# Nanobody design against a Bacillota transglycosylase

## The starting design

The starting design was a 123-residue nanobody directed at a transglycosylase from Bacillota, or possibly one domain of it. Nothing here rests on measurement: all structures and binding effects were predicted.

Target sequence: MKNTYCDKCKKGFIVEVKSEQLEGNIERVYFTCPHCGEDYTSYYTNVLVQIKQRKVRELAEKFEKERNPLKAEKIFKQYQKAKKTVGEEMEKLRKRIQASTN

Starting nanobody, numbered sequentially along the chain: QVQLQESGGGLVQPGGSLRLSCAASGDLRPYAVRGWYRQAPGHQRELVAVKSLFDDPKYTESVKGRFTISRDNARKMVYLQMNSLKPEDTAVYYCNALEKDLFSRYGIYDDYWGQGTQVTVSS

Backbone model:
């Protein structure tokens, strides 16, 4: 079960992850605190971001199967770099959407 | 869906050794932090050992030098080698996996627990 803490009311809860479709084939992935109703956007994604998210998951699976420690560490570094890159792309998308709504 | 199953518990005399195993089934992610906890009667569950992928393992003070956590990532296995066992090590031992959400801006995690295996140290 997914768990988090509400930044506003400081209560822990079991997360129900939700999604909604926005203009431009953008998906908003979010959750709501059941105690205070505060809405939290986990991330925005689109087709291009989703391809990069899939790459991150593929690298994670690849280094899990690797038995050679030096090769596993190299794949893990590739995973960390890919994860950072998609994080930056999701942040750019989030800022673009927030600018268009203001 | 992830399920964890412990094995290797039993009855052992003081000074003896046991090796606990924890098997994961389902889609447990390789970046999950794996751990062992224990709960003695009348006590709260306490951390024993924890191991992420590439960091050194961490242990509660009372087991340092006696217990060793290890992982076999390809098989999704985690082990606890327990040496020099004492009566105070008697407890139900629980396997744990903590899986943090990869993409959320917020700390969202899945917390998985096994059903436990009994370890009894008595003469």
């Amino acid at each position: 079960m997914k768990n988090t803490y509400c930044d506003k009311c400081k209560k822990g809860f079991i997360v129900e992850v939700k999604s909604e479709q926005l203009e431009g084939n953008i998906e908003r992935v979010y959750f709501t605190c059941p105690h205070c109703g505060e809405d939290y956007t986990s991330y925005y994604t689109n087709v291009l971001v989703q391809i990069k998210q899939r790459k991150v998951r593929e690298l994670a699976e690849k280094f899990e199967k690797e038995r050679n420690p030096l090769k596993a560490e190299k794949i893990f570094k590739q995973y960390q770099k890919a994860k950072k890159t998609v994080g930056e792309e999701m942040e750019k998308l989030r800022k673009r959407i927030q600018a268009s709504t203001n | 869906q992830v399920q964890l199953q412990e094995s290797g518990g039993g009855l052992v005399q003081p000074g003896g050794s046991l090796r606990l195993s924890c098997a994961a089934s389902g889609d447990l992610r390789p970046y999950a932090v794996r751990g062992w906890y224990r709960q003695a009667p009348g006590h709260q569950r306490e951390l024993v050992a924890v191991k992420s992928l590439f960091d050194d393992p961490k242990y509660t003070e009372s087991v340092k030098g006696r217990f060793t956590i290890s992982r076999d990532n390809a098989r999704k296995m985690v082990y606890l080698q327990m040496n020099s066992l004492k009566p105070e090590d008697t407890a139900v031992y629980y396997c744990n996996a903590l899986e943090k959400d990869l993409f959320s801006r917020y700390g969202i995690y899945d917390d998985y627990w096994g059903q436990g295996t009994q370890v009894t140290v008595s003469s």

The nanobody lay across the target's helices and strands. On the helices, CDR1 placed Pro30 against target Ala60 and Glu64 and paired Arg29 with target Glu61, while Leu53 and Phe54 of CDR2 rested on target Phe63 and Phe76. Framework residues Asp72 and Ala74 reached target Arg67 and Glu64.

In CDR3, Phe103 sat among target Tyr43, Gln53, Val56, Val86 and Met90. The loop then followed the strands, making backbone hydrogen bonds to target Ser42, Thr4 and Asn3 and a salt bridge from Asp110 to target Lys2.

Each round applied mutations to the current lead, meaning the best design up to that point. Mutated positions always belong to the nanobody.

## CDR3 and CDR2 at the helices

In round 1, phenylalanine 103 to methionine appeared, in the prediction, to compromise binding severely. The ring had filled a largely hydrophobic pocket lined by target Tyr43, Val56, Val86 and Met90, and the variant could not be placed with confidence. Methionine is nonpolar too, but a thin, flexible chain probably could not replace a broad, rigid ring.

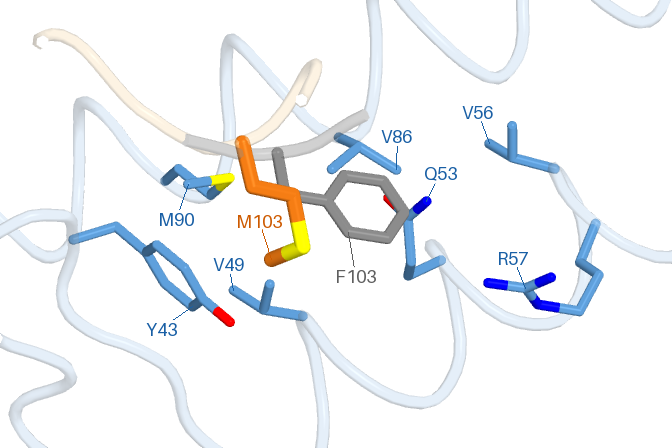
Phenylalanine 103 to methionine near target Tyr43, Val56, Val86 and Met90, with the old side chain gray, the new one orange and the target blue. Only one of the repeated predictions is pictured each time, with dashes for its possible hydrogen bonds; the discussion ignores those that don't recur across predictions.

Round 2 combined leucine 53 to aspartate, phenylalanine 103 to arginine and isoleucine 108 to arginine, and the predicted effect was strongly unfavorable. No reliable binding mode emerged. Each mutation put a charge where a nonpolar side chain had packed, including at target Phe63 for Leu53 and target Val15 and Phe31 for Ile108. Burying charge is costly, though the blame could not be divided among them.

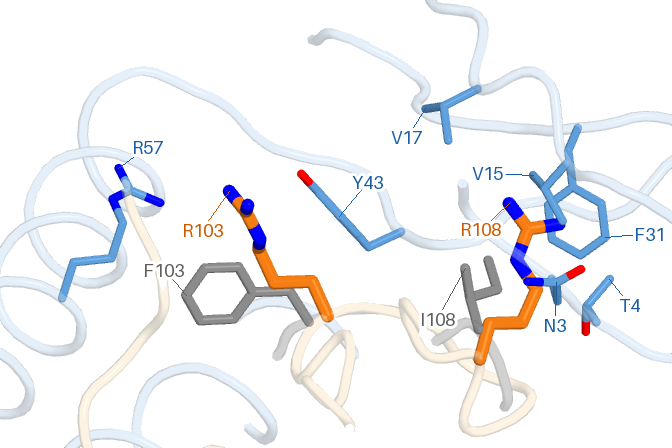
Phenylalanine 103 and isoleucine 108 to arginine, laid onto the earlier pose near target Val15, Phe31 and Tyr43.

Round 3, phenylalanine 54 to tyrosine, amounted to a large downgrade in modelled binding. Phe54 had lain against target Phe76, whereas the variant's position was uncertain. Tyrosine adds only a hydroxyl, so the site may have lacked room or a hydrogen-bond partner for it.

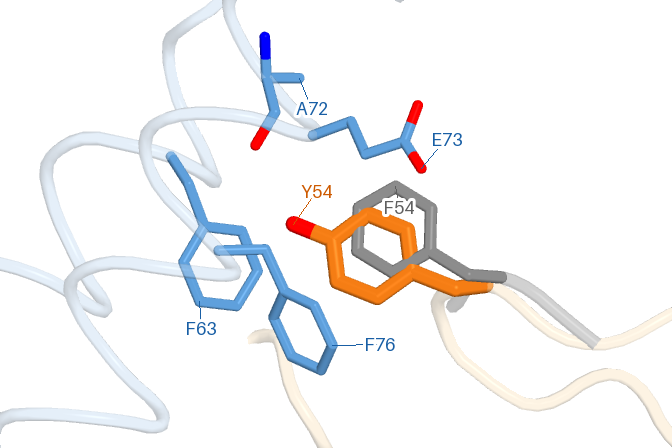
Phenylalanine 54 to tyrosine, overlaid on the earlier pose beside target Phe63 and Phe76.

In round 4, the leucine 102 to proline variant was expected to associate less readily than the current lead. Leu102 had only grazed target Val56, Arg57, Tyr79 and Lys83, yet the variant had no dependable placement. Proline restricts the backbone and removes its amide hydrogen, which may have distorted the loop just before Phe103.

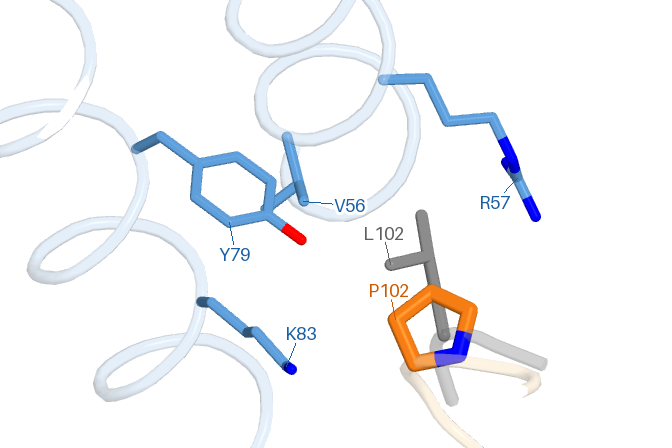
Leucine 102 to proline near target Val56, Arg57, Tyr79 and Lys83.

Round 5 brought proline 30 to tyrosine, phenylalanine 103 to glutamine and aspartate 110 to glutamate, which together lowered predicted affinity. Tyr30 exchanged proline's packing for contact with target Phe63 and a backbone hydrogen bond to target Glu64. Gln103 hydrogen-bonded to target Tyr43 and Gln53 but no longer packed against Val56 or Val86. Glu110 still touched target Met1 and Lys2, without aspartate's hydrogen bonds or salt bridge.

The Arg29 salt bridge and the packing of Ser104 on target Ser42 also disappeared. The new contacts apparently failed to repay these losses, though no mutation was isolated.

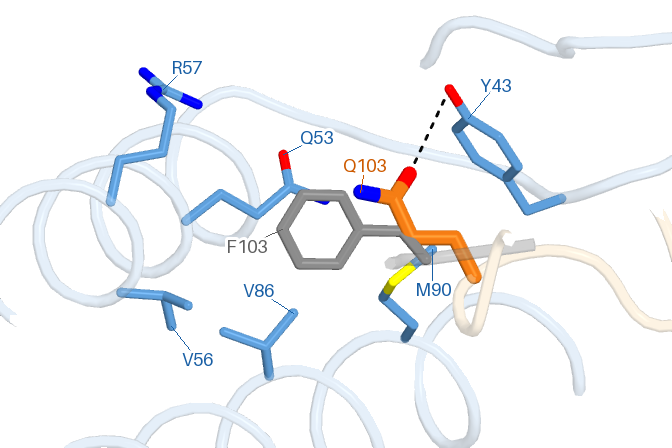
Phenylalanine 103 to glutamine among target Tyr43, Gln53, Val56 and Met90.

For round 6, the structural model indicated that leucine 102 to tyrosine greatly decreased binding. No convincing complex was obtained, and leucine's light contacts did little to explain why. Taken with proline, the result suggested a position sensitive to shape, where a bulky ring might crowd the helices.

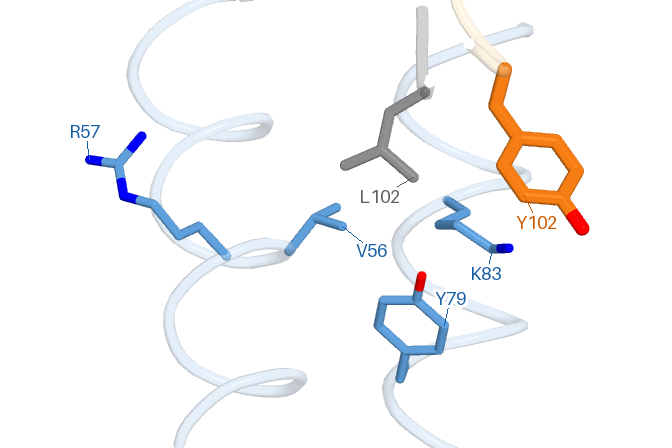
Leucine 102 to tyrosine beside target Val56, Arg57, Tyr79 and Lys83.

Round 7, phenylalanine 54 to arginine, appeared to weaken computed binding sharply. The contact with target Phe76 gave way to an unresolved pose. Arginine can stack on aromatic rings, but both replacements so far had added polarity and length, which this patch seemed to tolerate poorly.

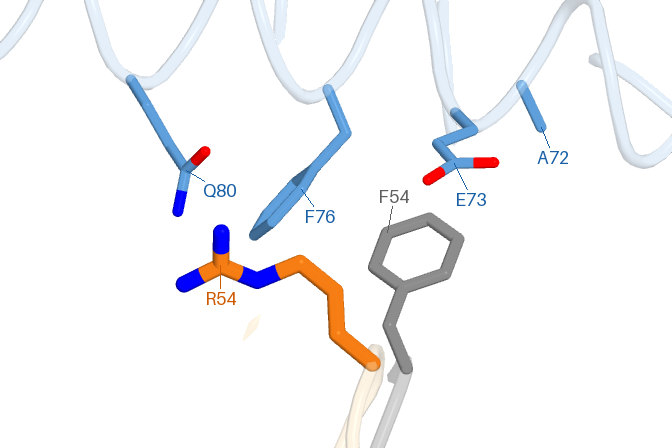
Phenylalanine 54 to arginine, set onto the earlier pose near target Glu73, Phe76 and Gln80.

In round 8, the predicted effect of phenylalanine 103 to leucine was highly unfavorable. As with methionine, the pocket contacts were replaced by no trustworthy arrangement. Hydrophobicity alone seemed insufficient, perhaps because spanning target Tyr43 and the helices required a large, flat side chain.

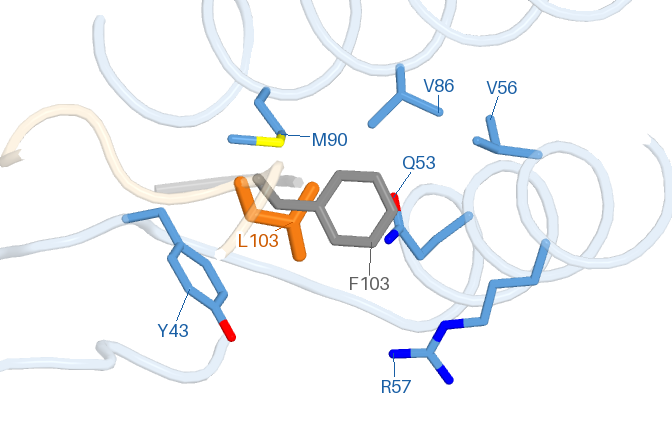
Phenylalanine 103 to leucine among target Tyr43, Val56, Val86 and Met90.

## Strand contacts and the helical face

Round 9, tyrosine 109 to glycine, was a major downgrade to predicted binding. Tyr109 had packed against target Asn3 and paired with it backbone to backbone, but the variant found no settled position. Glycine can make the same hydrogen bond, so the lost side chain or the added flexibility was the likelier cause.

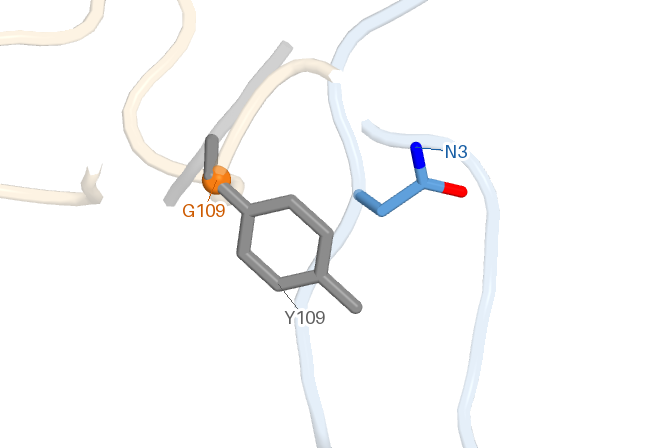
Tyrosine 109 to glycine, superimposed on the earlier pose next to target Asn3.

In round 10, the leucine 53 to lysine variant was computed to associate far less readily than the current lead. Leucine had covered target Phe63, and the lysine variant could not be located reliably. Although target Glu64 was nearby, a charged group probably suited this aromatic surface poorly, as aspartate may have earlier.

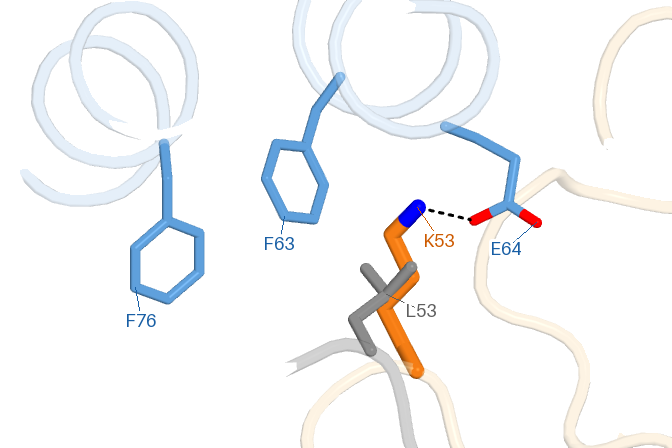
Leucine 53 to lysine near target Phe63, Glu64 and Phe76.

Round 11 joined arginine 29 to methionine, serine 104 to arginine and tyrosine 106 to glutamate, and these mutations severely compromised predicted affinity. The binding geometry was left undetermined. Methionine could not keep the salt bridge to target Glu61, and arginine was much larger than the serine bonded to target Ser42. Glutamate replaced a ring nestled among target Phe31, Tyr40, Thr41 and Ser42. Their separate costs remained unknown.

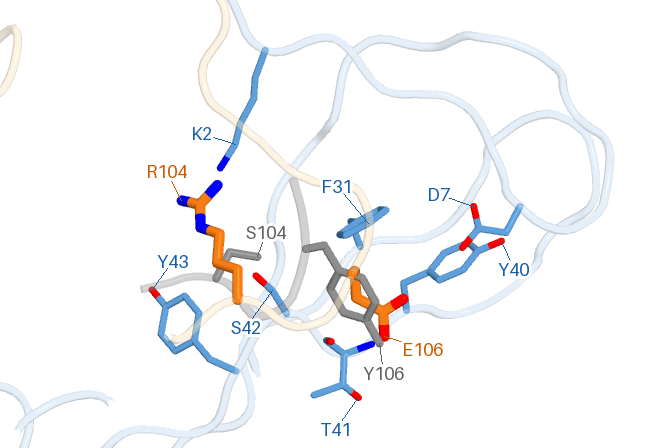
Tyrosine 106 to glutamate and serine 104 to arginine near target Phe31, Tyr40, Thr41 and Ser42.

According to the model in round 12, tyrosine 31 to lysine, phenylalanine 54 to isoleucine and phenylalanine 103 to isoleucine together decreased binding greatly. Again there was no credible pose. Tyr31 had merely brushed target Ala60, while both phenylalanines had packed firmly. Losing those rings was a plausible cause, in keeping with the single mutations at both positions.

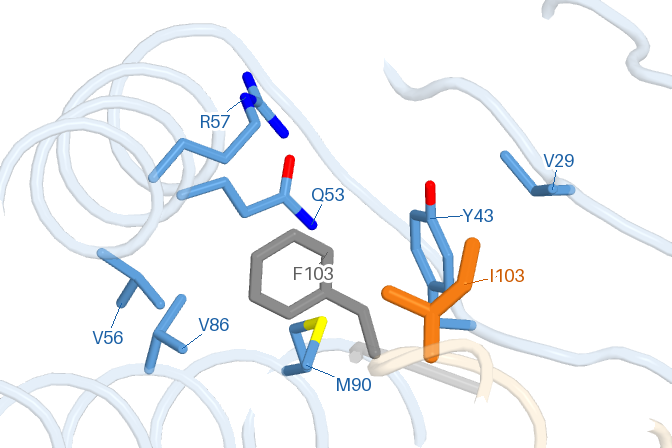
Phenylalanine 103 to isoleucine, placed on the earlier pose among target Tyr43, Val56, Val86 and Met90.

## CDR1

In round 13, leucine 28 to isoleucine appeared to boost predicted binding, and the variant became the current lead. Neither side chain made steady contact with the target. Elsewhere, Leu53 gained packing on target Glu64 and framework Arg71 formed a salt bridge to it, while Arg29 lost its bridge to target Glu61. Isoleucine branches closer to the backbone and may have shifted the loop, adjusting how the nanobody met the helix.

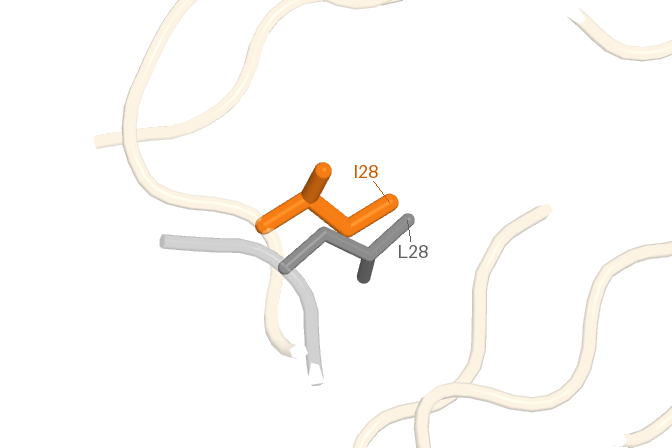
Leucine 28 to isoleucine, with no target residue close enough to draw.

In round 14, the computed effect of arginine 29 to proline was favorable, and it was carried forward with Ile28. Arg29 no longer had a steady partner and proline gained none, so contacts did not explain the result. Proline beside Pro30 may have stiffened CDR1 in a useful shape.

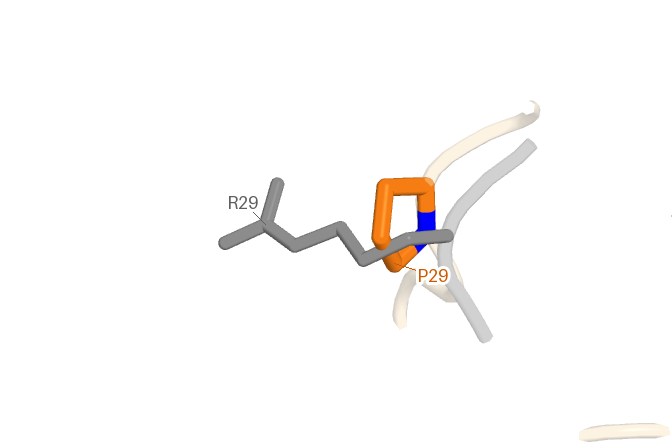
Arginine 29 to proline, with no target residue within drawing range.

## CDR3 across strands and helices

Round 15, tyrosine 109 to serine, was a downgrade to modelled binding and was not kept. Serine lost both the packing and the backbone bond to target Asn3, only skimming Met1 and Lys2. Gly107 also lost its bond to target Thr4, and Phe103 left target Tyr43 while gaining Lys83. A new salt bridge from Asp27 to target Arg57 was not enough to compensate. Together with glycine, this suggested that the tyrosine side chain helped hold the loop against the strand.

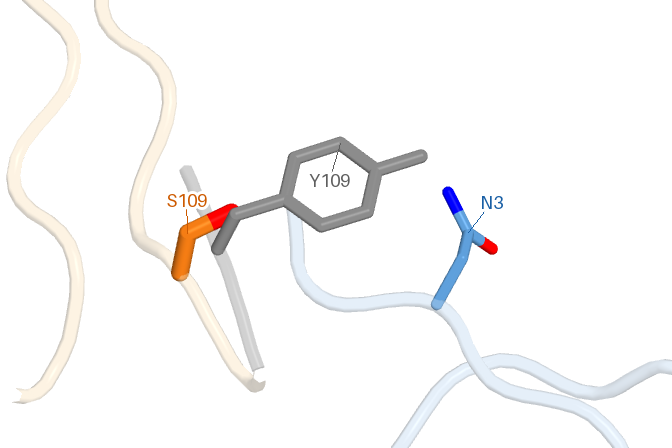
Tyrosine 109 to serine beside target Asn3.

In round 16, the variant with phenylalanine 103 to tryptophan, glycine 107 to lysine and isoleucine 108 to valine was predicted to associate more readily than the current lead, and replaced it. Trp103 kept phenylalanine's partners and also reached target Lys83. Lys107 preserved the backbone bond to target Thr4, Val108 still packed on target Lys2 and Phe31, and Asp27 paired with target Arg57. A larger ring filling the pocket better would fit the earlier rounds, but tryptophan was never tried alone.

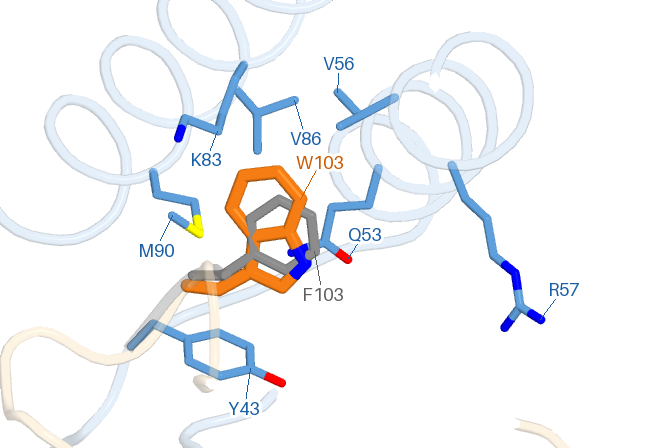
Phenylalanine 103 to tryptophan among target Tyr43, Gln53, Val56, Lys83, Val86 and Met90.

## The resulting design

The round 16 design was the best overall, carrying Ile28, Pro29, Trp103, Lys107 and Val108. Its predicted binding was far better than that of the start, although confidence in the interface was only moderate.

Final sequence: QVQLQESGGGLVQPGGSLRLSCAASGDIPPYAVRGWYRQAPGHQRELVAVKSLFDDPKYTESVKGRFTISRDNARKMVYLQMNSLKPEDTAVYYCNALEKDLWSRYKVYDDYWGQGTQVTVSS

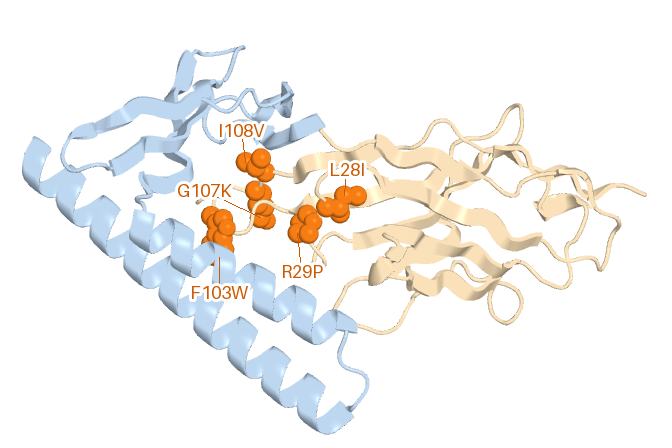
The whole final complex, with the target pale blue, the nanobody pale orange and side chains that differ from the start as orange spheres.

## What this target wants

On the helices, the predictions favored a large aromatic at nanobody position 103, phenylalanine at 54 against target Phe63, Phe76 and Tyr79, and leucine at 53 and 102. Around these, Asp27 and Arg71 supplied salt bridges to target Arg57 and Glu64. Isoleucine at 28 and proline at 29 were favored without steady target contact, probably through loop shape.

On the strands, the predictions favored a CDR3 that kept its backbone hydrogen bonds, with tyrosine at 109. The best design also had a small polar residue at 104, an aromatic at 106, a branched nonpolar residue at 108 and aspartate at 110 beside target Lys2, though these positions were only varied in combinations.

The changes to avoid, on these predictions, were nonaromatic residues at 103, charge at 53 or 54, even an added hydroxyl at 54, proline or tyrosine at 102, and small residues at 109.